# A nanobody against the ParE4 toxin

The starting design is a nanobody that lies across a largely helical face of the toxin ParE4 from Caulobacteraceae, with all three CDR loops in contact.

Target sequence: MSARYSNAAKRDLIAIYLDGEAMFGSRQAEAYTTGLGATVRMIGDYPLASRLRTELDLPVRVRTYKAHVIIYVIEEGGVLVLRFRHGHEDWQSDPLGGDVHKDTQ

Starting nanobody: QVQLVESGGGLVQAGGSLRLSCAASGRTDSILTMGWFRQAPGKERESVAAIAWLISRTHYADSVKGRFTISRDNSKNTVYLQMNSLKPEDTAVYYCAASDIFFARRAENYQYWGQGTQVTVSS

Computed backbone of the complex, before any changes:
Amino acid sequence: MSARYSNAAKRDLIAIYLDGEAMFGSRQAEAYTTGLGATVRMIGDYPLASRLRTELDLPVRVRTYKAHVIIYVIEEGGVLVLRFRHGHEDWQSDPLGGDVHKDTQ
Amino acid sequence: QVQLVESGGGLVQAGGSLRLSCAASGRTDSILTMGWFRQAPGKERESVAAIAWLISRTHYADSVKGRFTISRDNSKNTVYLQMNSLKPEDTAVYYCAASDIFFARRAENYQYWGQGTQVTVSS
């Protein structure tokens, strides 16, 4: 099952890479985003492994990779990744960060 | 599905140049990396070059750095590999590949592959 990215998730990936590059160099940034992407692919293979979070304002599934939380939903044909949030953010109160649902294509 | 079609391979003398092209079609909205791999007879497939789709960052194998350039056409789902100063050891089947992982490097992280185009460098 394939995974797609919302436009907001794509912007999150760019920010994660550039921040990691600035702080730790390109080698570490590449390793981190490679691991993040491999985790998304695993989500695509096993989308039900993470429970649906019905206690949140928008029912989503979440999976942690190191410092980040991957927020996703299951749709026909696969997984849609909505956001990559930093784990120290208050993502549980606002998992989509306001505008992500407008970018769910 | 994603279809990848390579073109531009052929026979060239050492020191010469070739430009490979790869056009992607189909459901390309999930592609985050495109890259070139090669496989010589009896050897494992190896990464040659990759380009991160969203920010146009590039990576090259050490053996081709300074001689090969990967690029893309922003208005098309097309990547190119400009190969200069070709050497006999560059002889291989070259494969275009695409991935849904941001800035993928290893072949196992690419799920879409072209049929390959032969590049032969004679001395």

Numbering is sequential along each chain and follows no antibody scheme. In CDR1, Asp29 and Leu32 meet the target's N-terminal strand at Arg4 and Tyr5. CDR2 lays Leu54 and Ile55 on the target helix carrying Lys10 and Ile14, and its Arg57 pairs with target Glu21. CDR3 reaches from target Tyr17 across the helical stretch between Glu30 and Arg41.

All structures and effects described here are computed predictions, untested by experiment. Each round alters the parent, meaning the best design so far.

## The CDR2 edge and the base of CDR3

The first round makes L54Y in CDR2, where leucine rests against target Lys10 and Ile14. The predicted effect is positive, and Tyr54 is carried forward. The tyrosine gives up Ile14 but both lies against Lys10 and hydrogen bonds to it, while binder Ser99 gains a hydrogen bond to target Arg41. A ring with a polar tip probably suits lysine's greasy stem and charged end.

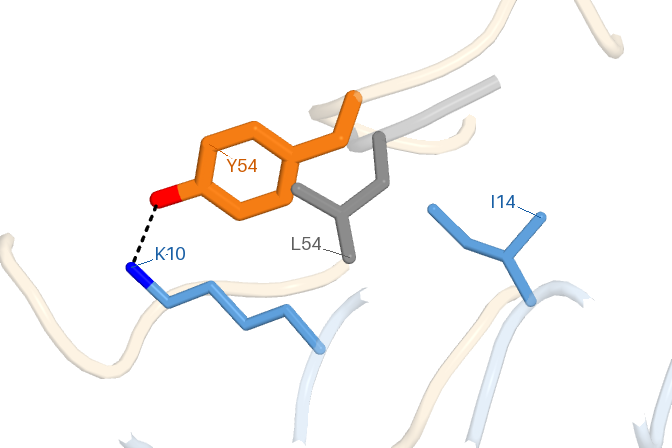
L54Y beside target Lys10 and Ile14, with the old side chain gray, the new one orange and target residues blue. In every panel, a dashed line is a polar contact in that particular model; a bond that most other predictions lack is treated as absent in the text.

Y110L replaces a CDR3 tyrosine that has no stable contact with the target. The predicted effect is neutral, so the parent stays. Leucine makes no lasting contact either, and a new hydrogen bond from binder Arg105 to target Ser26 brings no evident benefit.

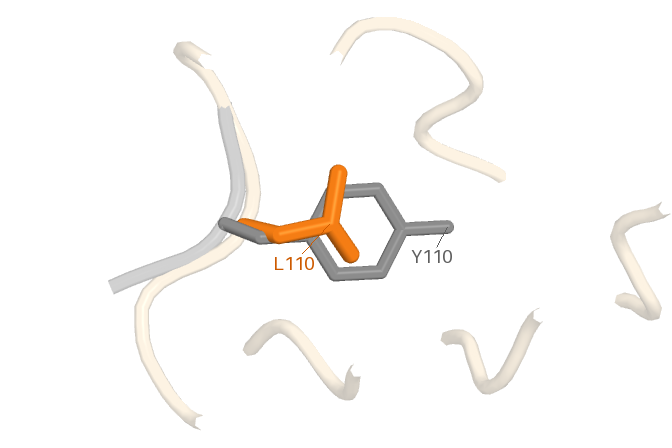
Y110L, with no target residue near enough to draw.

## The hydrophobic contacts of CDR3 and CDR1

F102L changes the CDR3 phenylalanine lying on target Ile14 and Tyr17. Here the predicted effect is negative. Leucine keeps both partners, adds target Leu13 and makes a backbone hydrogen bond to Thr33, while binder Arg105 loses its hydrogen bond to target Tyr17. The flat ring may fit this surface better than a branched chain, even one with more neighbours.

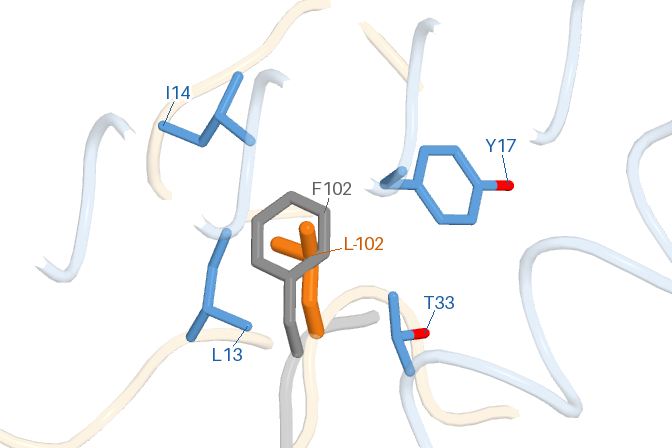
F102L among target Leu13, Ile14, Tyr17 and Thr33.

Next door, I101V shortens the isoleucine that sits against target Gly37 and Arg41. The predicted effect is strongly negative. Valine touches target Thr34 instead, and although hydrogen bonds appear elsewhere, binder Ser99, Asn109 and Gln111 all lose theirs to Arg41. Glycine leaves a hollow on a helix, and isoleucine may have the reach to fill it and keep CDR3 seated.

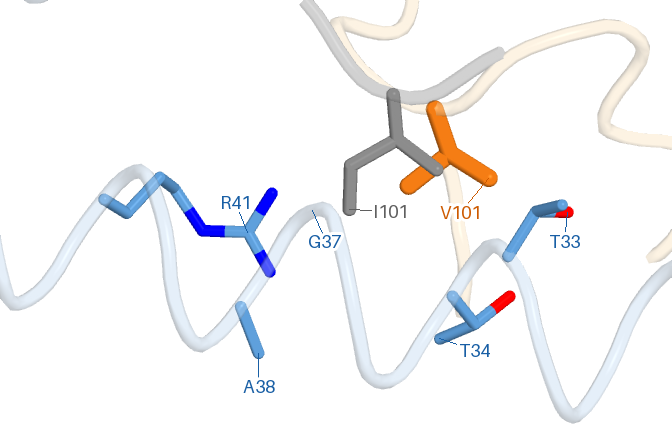
I101V with target Thr33, Thr34, Gly37, Ala38 and Arg41.

In CDR1, L32W enlarges the leucine resting on target Tyr5. This has a large negative predicted effect. Tryptophan spreads from Tyr5 to target Lys10 and Leu13, and binder Tyr54 loses its hold on Lys10. The indole seems to compete for space that CDR2 already uses.

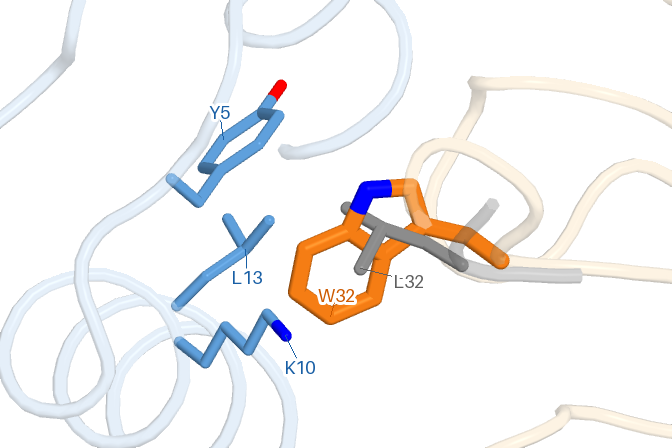
L32W next to target Tyr5, Lys10 and Leu13.

## Around target Lys10 and Arg41

Y54E puts an acid in place of the tyrosine that leans on and hydrogen bonds to target Lys10. The predicted effect is negative. Glutamate only grazes Lys10 and Ile14, and no salt bridge forms. An opposite charge apparently cannot replace the packing that tyrosine, or the original leucine, provides.

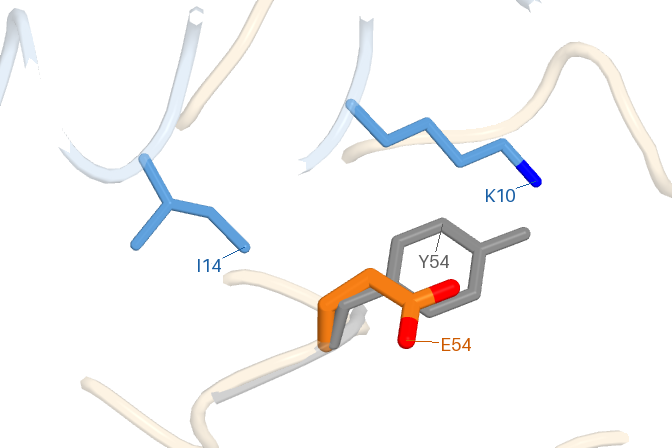
Y54E near target Lys10 and Ile14.

Q111N shortens a CDR3 glutamine that hydrogen bonds to target Arg41. The change comes out positive in the prediction, and Asn111 joins Tyr54 in the parent. Asparagine scarcely reaches Arg41 and nothing is gained elsewhere, so the contacts do not explain the improvement.

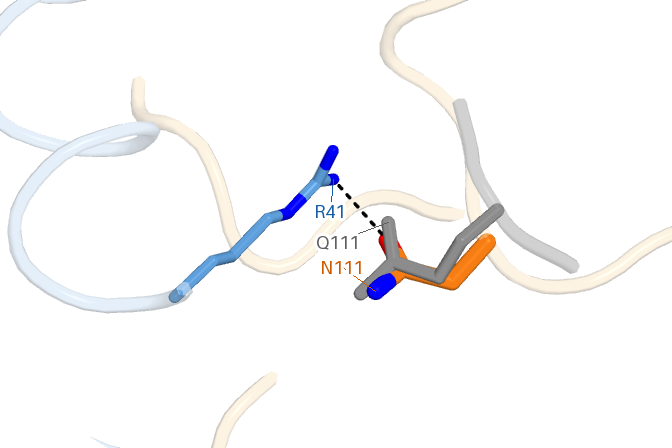
Q111N beside target Arg41.

N109Q lengthens a nearby asparagine, which has a backbone hydrogen bond with target Arg41. Its predicted effect is negative. Glutamine keeps that bond and adds one to target Thr34, while over in CDR2, Ile55 loses target Leu18. A small shift of the whole binder may outweigh the local gain.

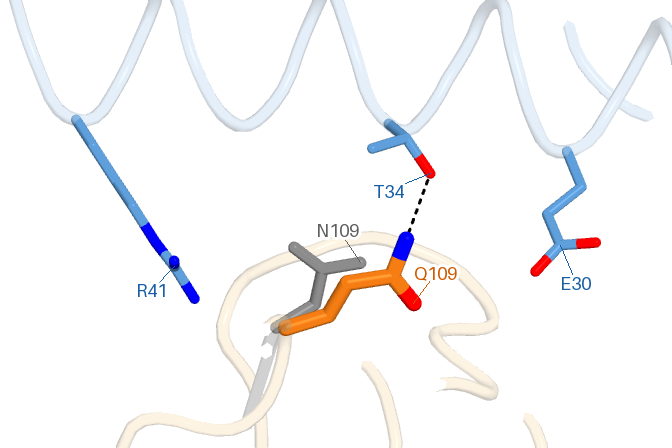
N109Q with target Glu30, Thr34 and Arg41.

## The helix face around target Tyr17

F102L is now made in the parent carrying Asn111, where the ring still lies on target Ile14 and Tyr17. The predicted effect is again negative. Leucine touches target Leu13 and Tyr17 but not Ile14, and binder Ile55 comes away from target Leu18. The same outcome in two backgrounds suggests that the ring itself matters.

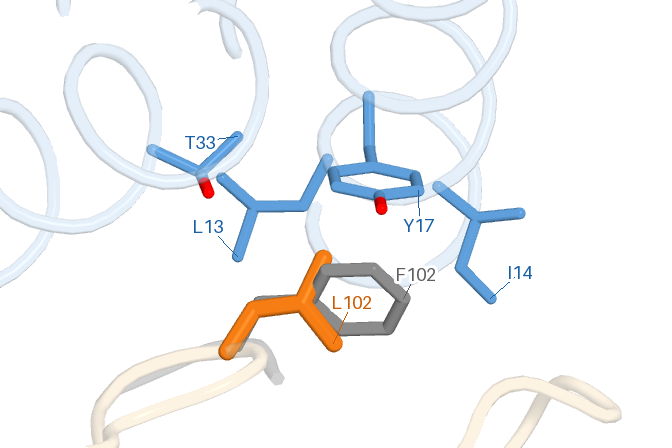
F102L against target Leu13, Ile14, Tyr17 and Thr33.

One round combines I55W and F103Y. Ile55 of CDR2 touches target Ile14 and Leu18, and Phe103 of CDR3 touches target Tyr17. Together they have a positive predicted effect, and both enter the parent. Trp55 spans Ile14, Tyr17 and Leu18, Tyr103 stays on Tyr17, and binder Phe102 adds target Leu13, though binder Asp29, Asp100 and Asn109 lose backbone hydrogen bonds. Broader cover of this hydrophobic patch is a plausible reason, but neither change is tested alone.

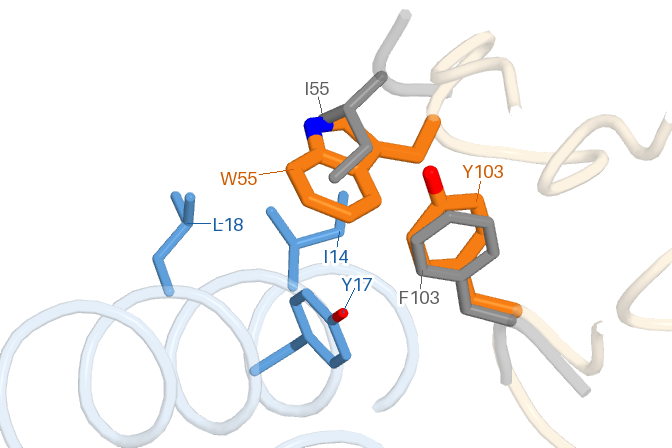
I55W and F103Y over target Ile14, Tyr17 and Leu18.

Y103V then swaps that tyrosine, lying on target Tyr17, for a small branched residue. The predicted effect is negative. Valine still touches Tyr17, but binder Arg105 no longer hydrogen bonds to it. An aromatic ring at 103 probably offers more surface and may help position the arginine.

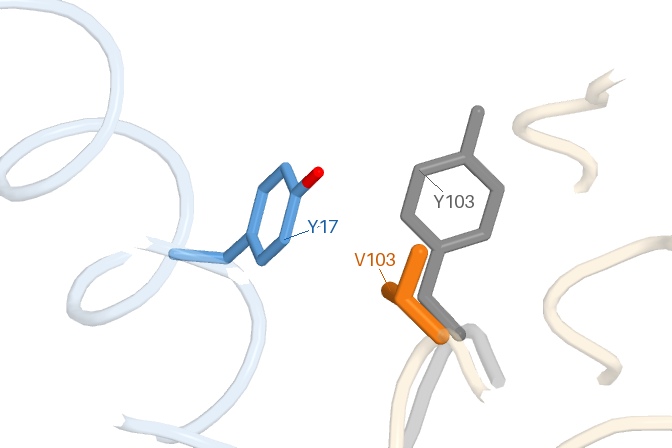
Y103V beside target Tyr17.

W55V and F102V come together, replacing the tryptophan on target Ile14, Tyr17 and Leu18 and the phenylalanine on Leu13, Ile14 and Tyr17. The predicted effect is negative and large. Val55 keeps the same partners, whereas Val102 leaves Leu13 and Ile14 and touches only target Tyr17 and Thr33. Less hydrophobic surface is likely buried, though the cost cannot be divided between the changes.

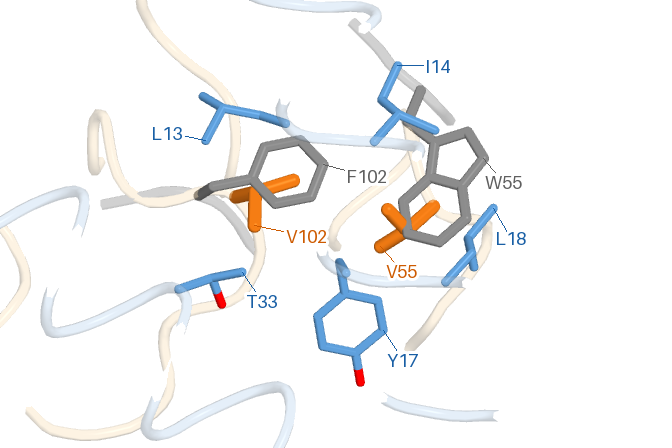
W55V and F102V with target Leu13, Ile14, Tyr17, Leu18 and Thr33.

## Across the target's helices, from Arg41 to Glu21

D100F is paired with N109S in CDR3. Asp100 lies against target Arg41 and forms a salt bridge with it, while Asn109 only brushes Thr34 and Arg41. A strongly negative predicted effect follows. The variant cannot be placed reliably on the target, so there are no new contacts to read. Trading a charge partner for a bulky ring is the likelier cause, but the serine may contribute.

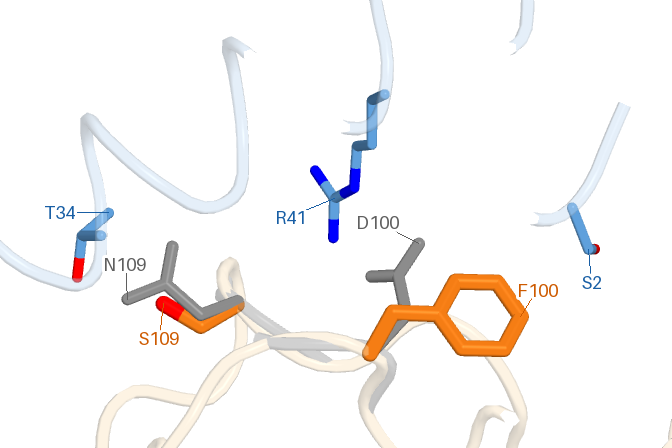
D100F and N109S laid onto the parent's pose, with target Ser2, Thr34 and Arg41.

W55Y puts a smaller aromatic where tryptophan covers target Ile14, Tyr17 and Leu18. The predicted effect is negative. Tyrosine reaches only Ile14 and Leu18, as the original isoleucine did, and the hydrogen bond from binder Arg105 to Tyr17 goes. This supports the idea that the indole's breadth is useful.

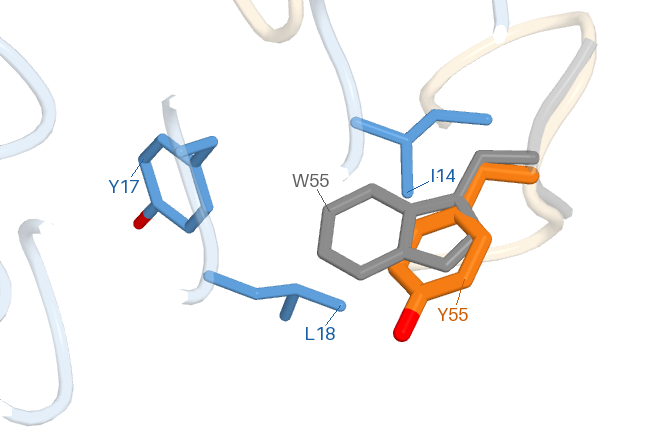
W55Y over target Ile14, Tyr17 and Leu18.

I101S brings a small polar residue to the position where isoleucine now contacts target Thr34, Gly37 and Arg41. The predicted effect is negative by a wide margin. Serine touches and hydrogen bonds to Thr34 but leaves the other two, and binder Asp29 loses its salt bridge to target Arg4. Like valine, it appears too short to fill the space over Gly37.

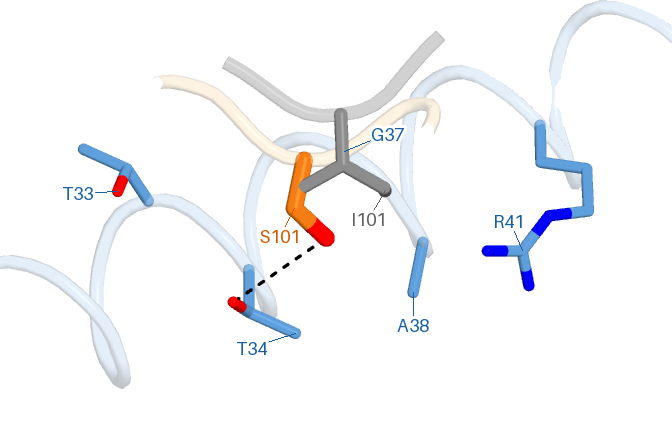
I101S with target Thr33, Thr34, Gly37, Ala38 and Arg41.

R57K and F102L alter the CDR2 arginine paired with target Glu21 and the phenylalanine on target Leu13, Ile14 and Tyr17. Their joint predicted effect is strongly negative. Lys57 lies on Tyr17 without the salt bridge, Leu102 loses Tyr17, and binder Arg105 loses both its hydrogen bond to Tyr17 and its packing against target Glu30. F102L alone costs less in earlier parents, so the lysine may add to the damage, although it is never isolated.

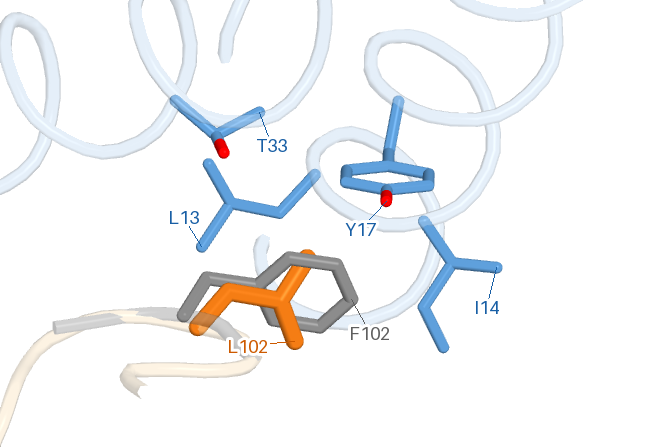
F102L with target Leu13, Ile14, Tyr17 and Thr33.

F102M exchanges the same ring, on target Leu13, Ile14 and Tyr17, for a flexible chain. The prediction shows a large negative effect. Methionine keeps only Leu13, and binder Arg105 again loses its bond to Tyr17. Hydrophobicity alone seems insufficient here, which points to the ring's shape and rigidity.

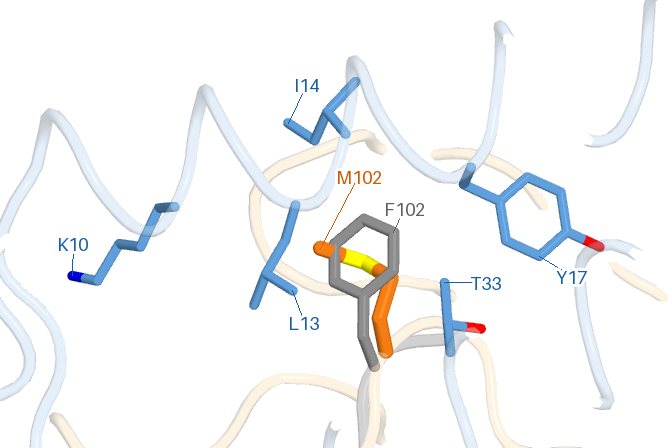
F102M among target Lys10, Leu13, Ile14, Tyr17 and Thr33.

## The rim near target Glu30

R106W replaces a CDR3 arginine that makes only glancing contact with target Glu30. The predicted effect is strongly negative. Tryptophan settles against the target's Arg27 and Glu30 with no contact lost elsewhere, so the contacts leave the result unexplained. Removing a positive charge near the glutamate is one possible cost.

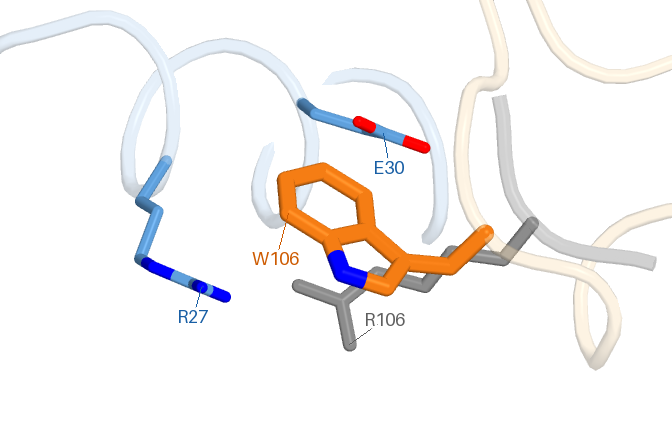
R106W beside target Arg27 and Glu30.

## The resulting interface

The best design is the parent formed in the I55W and F103Y round, which also carries L54Y and Q111N. It is predicted to be far better than the start, and its interface is modelled with confidence.

Final nanobody: QVQLVESGGGLVQAGGSLRLSCAASGRTDSILTMGWFRQAPGKERESVAAIAWYWSRTHYADSVKGRFTISRDNSKNTVYLQMNSLKPEDTAVYYCAASDIFYARRAENYNYWGQGTQVTVSS

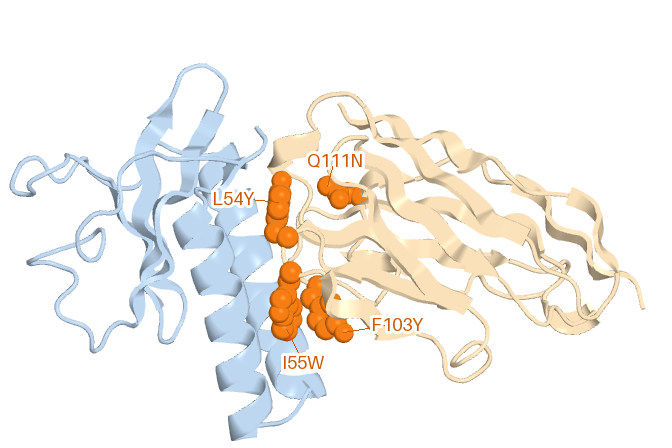
The whole final complex, with the target pale blue, the binder pale orange and the side chains that differ from the start as orange spheres.

The predictions favor a binder that covers the target's Leu13, Ile14, Tyr17 and Leu18 with aromatics: tryptophan at 55, phenylalanine at 102 and a ring at 103. They also favor isoleucine at 101 over target Gly37, tyrosine at 54 against target Lys10, and leucine over tryptophan at 32. Asparagine is preferred to glutamine at 111, for no clear reason.

Around this core, the best design keeps salt bridges from binder Asp29, Arg57, Asp100 and Arg105 to target Arg4, Glu21, Arg41 and Glu30 respectively, though none of those binder residues is changed on its own. The hydrogen bond from Arg105 to target Tyr17 also looks worth preserving, since it disappears in several poorer variants.

The predictions argue against shrinking the core side chains, replacing their rings with aliphatic chains, putting glutamate at 54, or adding tryptophan at 32 or 106. They favor keeping the hydrophobic core filled over gaining extra hydrogen bonds at its expense.